Side-chain changes in a minibinder modelled against an integrase

The starting design was a 74-residue minibinder whose two helices and connecting loop lay against a largely loop-built surface of an integrase. All structures and binding outcomes described here were computed, and no affinity measurement supports them.

Target sequence, possibly a single domain: MDIIEGYIDYIKDKKKLSENTVASYFMDIKKYMEYINQKSIKLVDIVENDIISYLIKLEKDNVSIATIARMISSIKSFHDYLFLNHICANNPAKDIKKPKIKKENINILTEEEIERLLNFPKLTTPKLIRDKAIFEVLYGTGIKVSELVEMNIEDIDLDIDYIYCNSCCKNQRVIPLCDITKLYLEKYLKEARPKMAVEGEKSLFVSSLGQRFTRQGLWKVIKKYSNLANIDKNINPTMLRHSFAIHLLNEGANIAVVSKILGNVNLSSLQVYLNHIDKNVRREIKEKHPRNDVDVELQKAEAK

Starting binder sequence: DEELEAQAAAVEAQIARLDAAFNPFRQRLIEKNGPDGGDNDEEDEKFAKVNQAKKEQRKVLKARLRRIRRALRQ

Predicted structure:
Amino acid sequence: MDIIEGYIDYIKDKKKLSENTVASYFMDIKKYMEYINQKSIKLVDIVENDIISYLIKLEKDNVSIATIARMISSIKSFHDYLFLNHICANNPAKDIKKPKIKKENINILTEEEIERLLNFPKLTTPKLIRDKAIFEVLYGTGIKVSELVEMNIEDIDLDIDYIYCNSCCKNQRVIPLCDITKLYLEKYLKEARPKMAVEGEKSLFVSSLGQRFTRQGLWKVIKKYSNLANIDKNINPTMLRHSFAIHLLNEGANIAVVSKILGNVNLSSLQVYLNHIDKNVRREIKEKHPRNDVDVELQKAEAK
Amino acid sequence: DEELEAQAAAVEAQIARLDAAFNPFRQRLIEKNGPDGGDNDEEDEKFAKVNQAKKEQRKVLKARLRRIRRALRQ
């Protein structure tokens, strides 16, 4: 307590911090010191790992990343004071880095941007038919670009409407196809792929040279259509996949199911999406897939 | 029967020549434009025409080979 009071007087009088900041720092340091005292660690004996253990505890208690960042600021300020005033011989918080909290730290496409990306011109060429099918599969299944590159014709079962995702070094998983994804995949397999593929090619999607795409080649196709859709954002594979995941979650997909479809994505990496989820999302996955709302009859007319 | 086997061998040789001519053509395009193509619509279209023509001729030769082999089984 006396040490904390000395610190508070220091930041109030010497640093001239606002009353709100002083109050926040007081509460932060009080909680921090209660944790340290509960662990029977003396103030002068605190090491970096003790502070990291506290921050891990806060994360496990579902404290927001913004609150954790503020806590780190308070702890660093406190230990700076202790070190500069010769109360502690070392500064155990010196090398602890704040997590970067940027506004717009979620790089996702809006629903309107997704709609523009999926809005293809009349499908008059095999290349356009292929590219439409690529986008409908990526959005409808949430698979990685790298997984789609490795997919073979035999991995598709259109009789029972499933894709078997056999990523080369990851979990094998089964992903259901919605009606609109099936429509464009069938069109590609029937009308485009036989004209484009070289003899004996097993890849589901083939490049303009009739063989399996490289990852970079498939990504180039995606960037071409993002530019044609006038998407101002600098699209990358992570952004595209996160955008599909968010829209699935907003339409009622269970977070554990989305993680499984995406190949066991770390739930910590999905926590940033929790700010965008409606309370009732988890119960309605089968009834609210985004592509289930598309008018299939209108799309059949446009696909001609 | 010796005549039919010679005809089958001739057809098999024709198929092999189609494959042998196609591979260097595709390889030159890969070296020029990368393994995916897509940067030059005219070259992509030329490739698509050559690929289709090769597949059609290969289909005809395969059908002829099946007829010869069926005849050999009698």

In the binder's first helix, Phe22 and Leu29 rested on target Val198 and Leu209, respectively, and Arg26 hydrogen-bonded to target Gln211. In its loop, Pro35 and Asp36 engaged the target between Ser208 and Gly217, and Asp39 paired with target Lys220. In its second helix, Asp41 and Asp44 formed salt bridges with target Lys127, Phe47 covered target Leu209, Asn51 and Lys55 hydrogen-bonded to the target backbone, and Arg58 paired with target Glu199. Each variant was built on, and compared with, the best design so far, called the incumbent.

Variant 1 changed binder Gly37 to Gln and Gly38 to Glu and was a poorer predicted binder. Both loop glycines had grazed target Ser208, with Gly37 also near target Leu209 and Gly38 near target Lys127. The variant could not be placed reliably, so its contacts were unknown. The loop may need the small size or backbone freedom of glycine at one or both positions, and both glycines stayed.

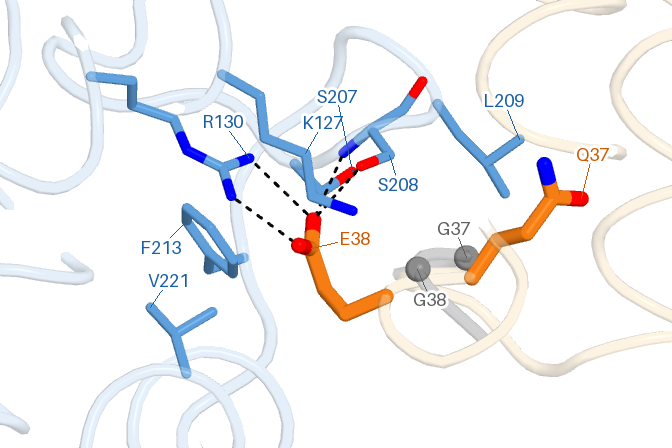
Binder Gly37 to Gln and Gly38 to Glu, with old side chains in gray, new ones in orange, and target residues including Lys127, Ser208 and Leu209 in blue. Here and below, any dashes link polar atoms that lie close in one sampled model; the text counts only contacts that most of the models share.

Variant 2 changed binder Leu29 to Met and Lys54 to His, a pair that was predicted to be advantageous and was carried forward. Met29 only brushed target Leu209, against which leucine had packed, and His54 remained as marginal to target Glu199 as lysine had been. These contacts did not explain the gain, and neither change could be credited alone.

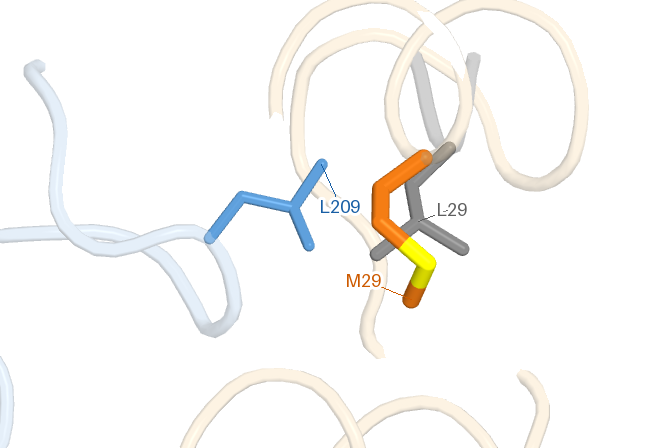
Binder Leu29 to Met, beside target Leu209.

In variant 3, binder Arg26 to His gave a better predicted binder, which became the incumbent. Both side chains lay against target Val198, but histidine exchanged the hydrogen bond to target Gln211 for one to the backbone of target Leu209. Binder Met29 also settled against that leucine. A compact ring that can both pack and hydrogen-bond may suit this site better than a long, flexible arginine.

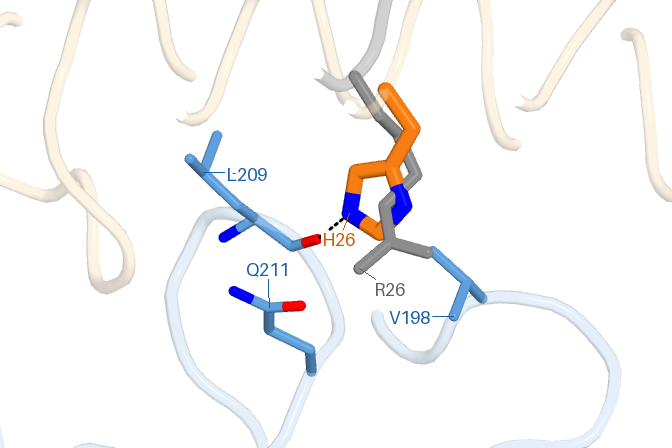
Binder Arg26 to His, with target Val198, Leu209 and Gln211.

Variant 4 combined binder Asp36 to Met with Asn51 to Met and was predicted to be severely damaging. Asp36 had hydrogen-bonded to the backbone of target Ser208, Thr214 and Gly217 and to the Thr214 side chain. Asn51 had bonded to the backbone of target Met196 and Ala197 while touching Val198. No dependable pose emerged for the variant, which was discarded. Methionine cannot reproduce the hydrogen bonds of these short polar side chains, a likely cause of the loss, although the share of each change was unknown.

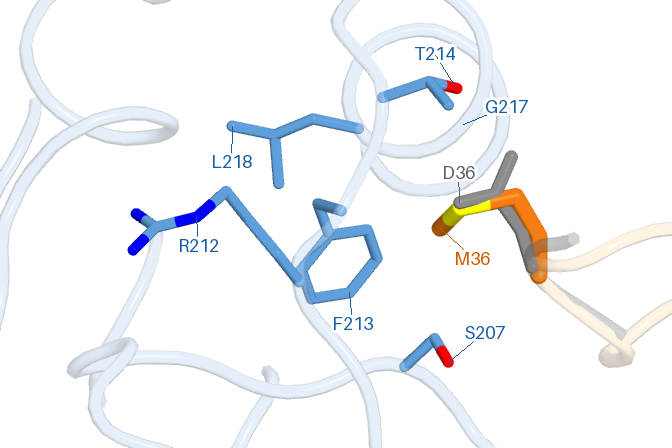
Binder Asp36 to Met, among target residues including Phe213, Thr214 and Gly217.

Variant 5 changed binder His26 to Gln, Met29 back to Leu and Glu31 to Arg, yielding a poorer predicted binder that was not kept. Gln26 preserved the hydrogen bond to the target Leu209 backbone but lost the packing against target Val198. Leu29 still met target Leu209, position 31 had no stable contact in either form, and binder Asp36 gained contact with target Phe213. Histidine's combination of packing and backbone bonding may have mattered, but the other changes could also have contributed.

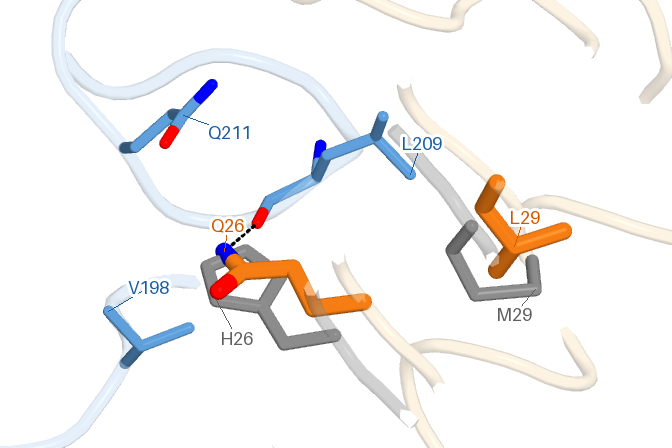
Binder His26 to Gln and Met29 to Leu, with target Val198, Leu209 and Gln211.

In variant 6, binder Glu43 to Asp, Ala48 to Tyr and Lys62 to Met were together predicted to be advantageous, and all three entered the incumbent. Where alanine had made no lasting contact, Tyr48 lay against target Pro126 and Lys195, and binder Gln52 now reached that lysine too. Positions 43 and 62 had no steady target partner before or after. An aromatic ring suits the nonpolar surfaces of proline and the lysine stem, making tyrosine the most plausible contributor, though it was never tested alone.

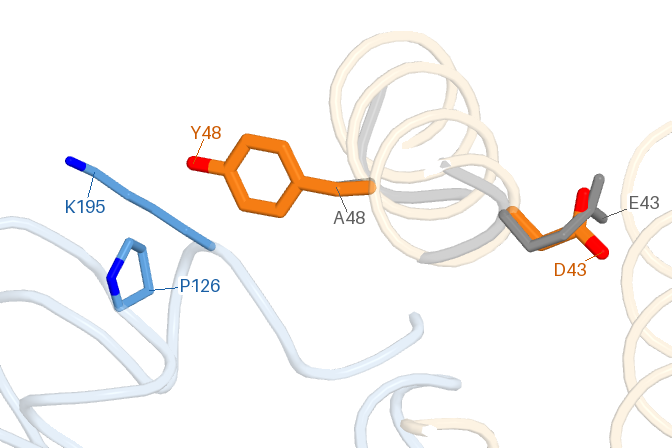
Binder Ala48 to Tyr and Glu43 to Asp, with target Pro126 and Lys195.

Variant 7, binder Asn23 to Arg, was predicted to be tolerated, with no clear gain. Neither residue at this first-helix position held a contact with the target, so the added charge apparently found no partner. The incumbent stood.

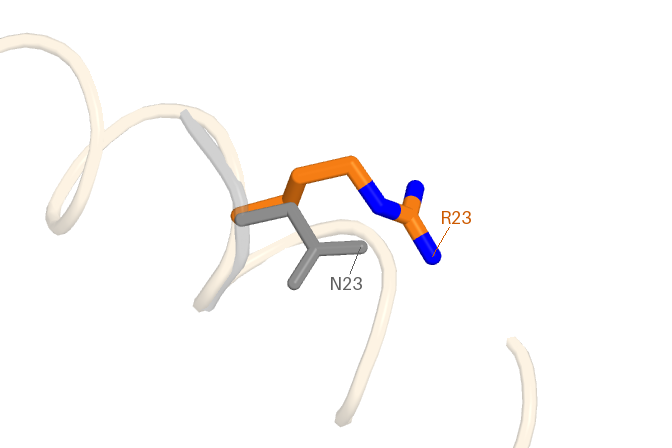
Binder Asn23 to Arg, with no target residue close enough to draw.

Variant 8 paired binder Asn23 to Arg with Lys59 to Arg and left predicted binding about the same. Neither position engaged the target consistently before or after, and the second-helix change at 59 conserved the positive charge. The pair was not adopted.

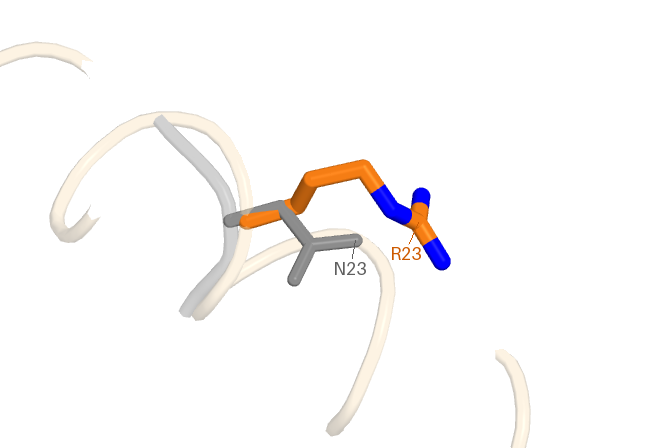
Binder Asn23 to Arg in variant 8, with no target residue in drawing range.

Variant 9 changed binder Glu2, Glu31 and Glu56 each to Ala and was a comparable predicted binder, leaving the incumbent in place. Neither the glutamates nor the alanines had stable target contacts, which may be why removing three negative charges mattered little.

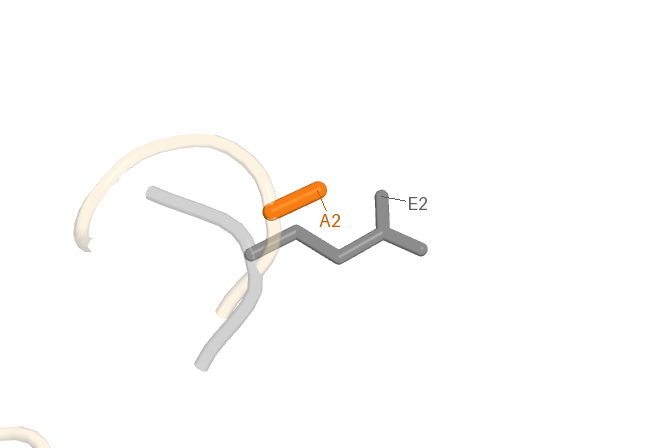
Binder Glu2 to Ala, with no target residue near enough to show.

In variant 10, binder Pro24 to Ala was predicted to be neutral and was not retained. Alanine generally fits a helix better than proline, but neither made a persistent target contact here.

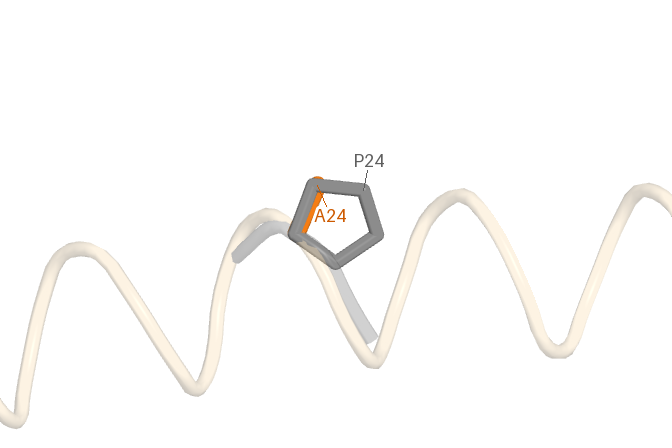
Binder Pro24 to Ala, with no target residue within drawing distance.

Variant 11 carried binder Glu31 to Ala alone and was predicted to be tolerated, without displacing the incumbent. As in variant 9, the position lacked a steady target partner with either side chain.

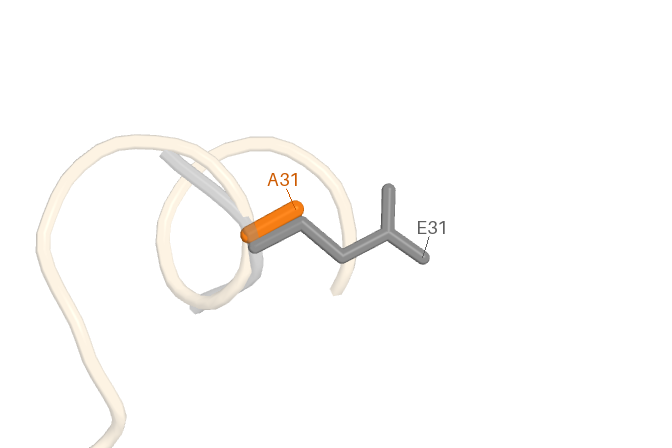
Binder Glu31 to Ala, with no target residue close enough to appear.

For variant 12, binder Glu2 to Ala alone, predicted binding was essentially unchanged. Neither residue, near the start of the first helix, maintained contact with the target, and the glutamate stayed.

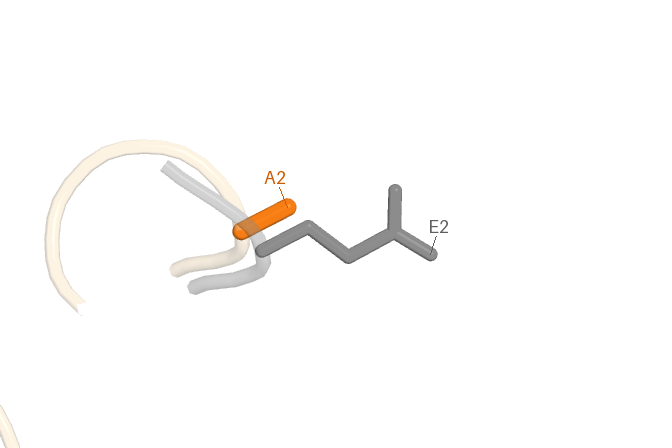
Binder Glu2 to Ala in variant 12, with no target residue near enough to draw.

Variant 13 changed binder His26 to Asn and Arg58 to Tyr and was a far poorer predicted binder. Asn26 only skimmed target Leu209, losing both the bond to its backbone and the packing against target Val198. Tyr58 still lay against target Glu199 but, being uncharged, could not preserve the salt bridge. Asparagine's shorter reach, the lost charge pair, or both probably accounted for the decline. Neither change was kept.

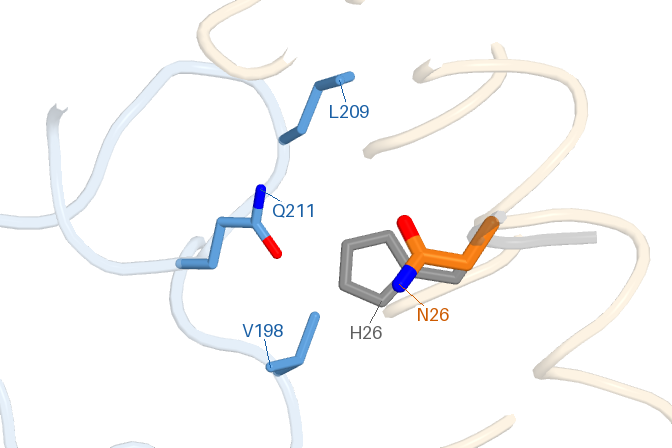
Binder His26 to Asn, with target Val198, Leu209 and Gln211.

Variant 14, binder Ala21 to Val, was predicted to be tolerated but did not replace the incumbent. The larger nonpolar side chain, like alanine, formed no lasting contact with the target.

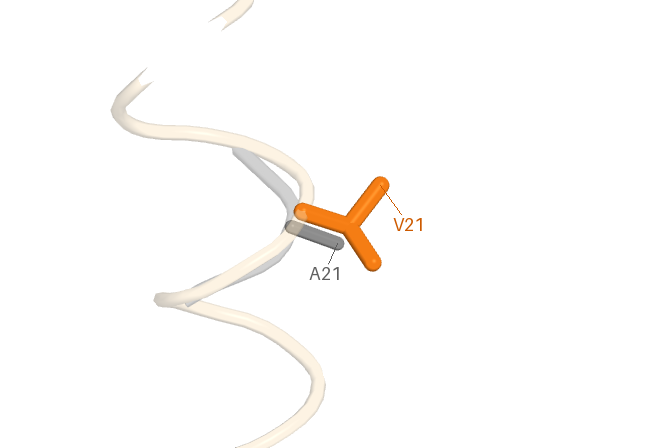
Binder Ala21 to Val, with no target residue in range to be shown.

The best design overall was variant 6, which carried Arg26 to His, Leu29 to Met, Glu43 to Asp, Ala48 to Tyr, Lys54 to His and Lys62 to Met. It was a far better predicted binder than the starting design, and its interface was modelled with moderate confidence.

Final binder sequence: DEELEAQAAAVEAQIARLDAAFNPFHQRMIEKNGPDGGDNDEDDEKFYKVNQAHKEQRKVLMARLRRIRRALRQ

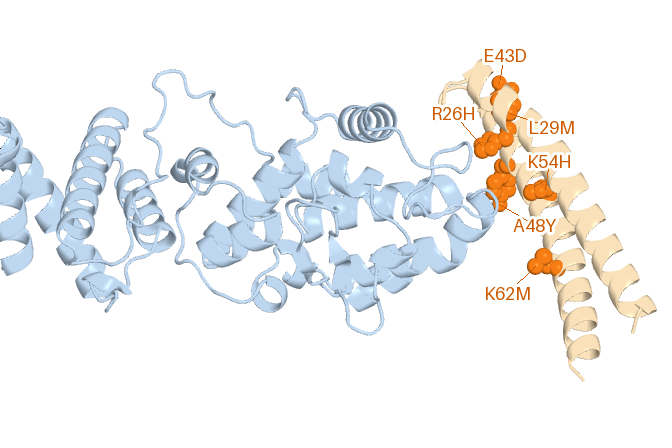
The whole final complex, with the target in pale blue, the binder in pale orange and side chains that differ from the start as orange spheres.

Overall, the predictions favored covering target Val198 and Leu209 with nonpolar side chains, here binder Phe22, Met29, Ile30 and Phe47. At binder position 26 they favored histidine, which both packed and bonded to the target backbone, and at 48 probably an aromatic ring reaching target Pro126 and Lys195. Binder Pro35, Asp36, Asn51 and Lys55 supplied hydrogen bonds, many to the target backbone, while acidic Asp39 and basic Arg58 complemented target Lys220 and Glu199. The initial salt bridges to target Lys127 were absent from the final interface.

The predictions disfavored, always in combined changes, larger residues at binder Gly37 and Gly38, methionine in place of the short polar Asp36 and Asn51, amides at 26, and loss of the positive charge at 58. Variants that altered only positions without steady target contact offered no clear predicted benefit.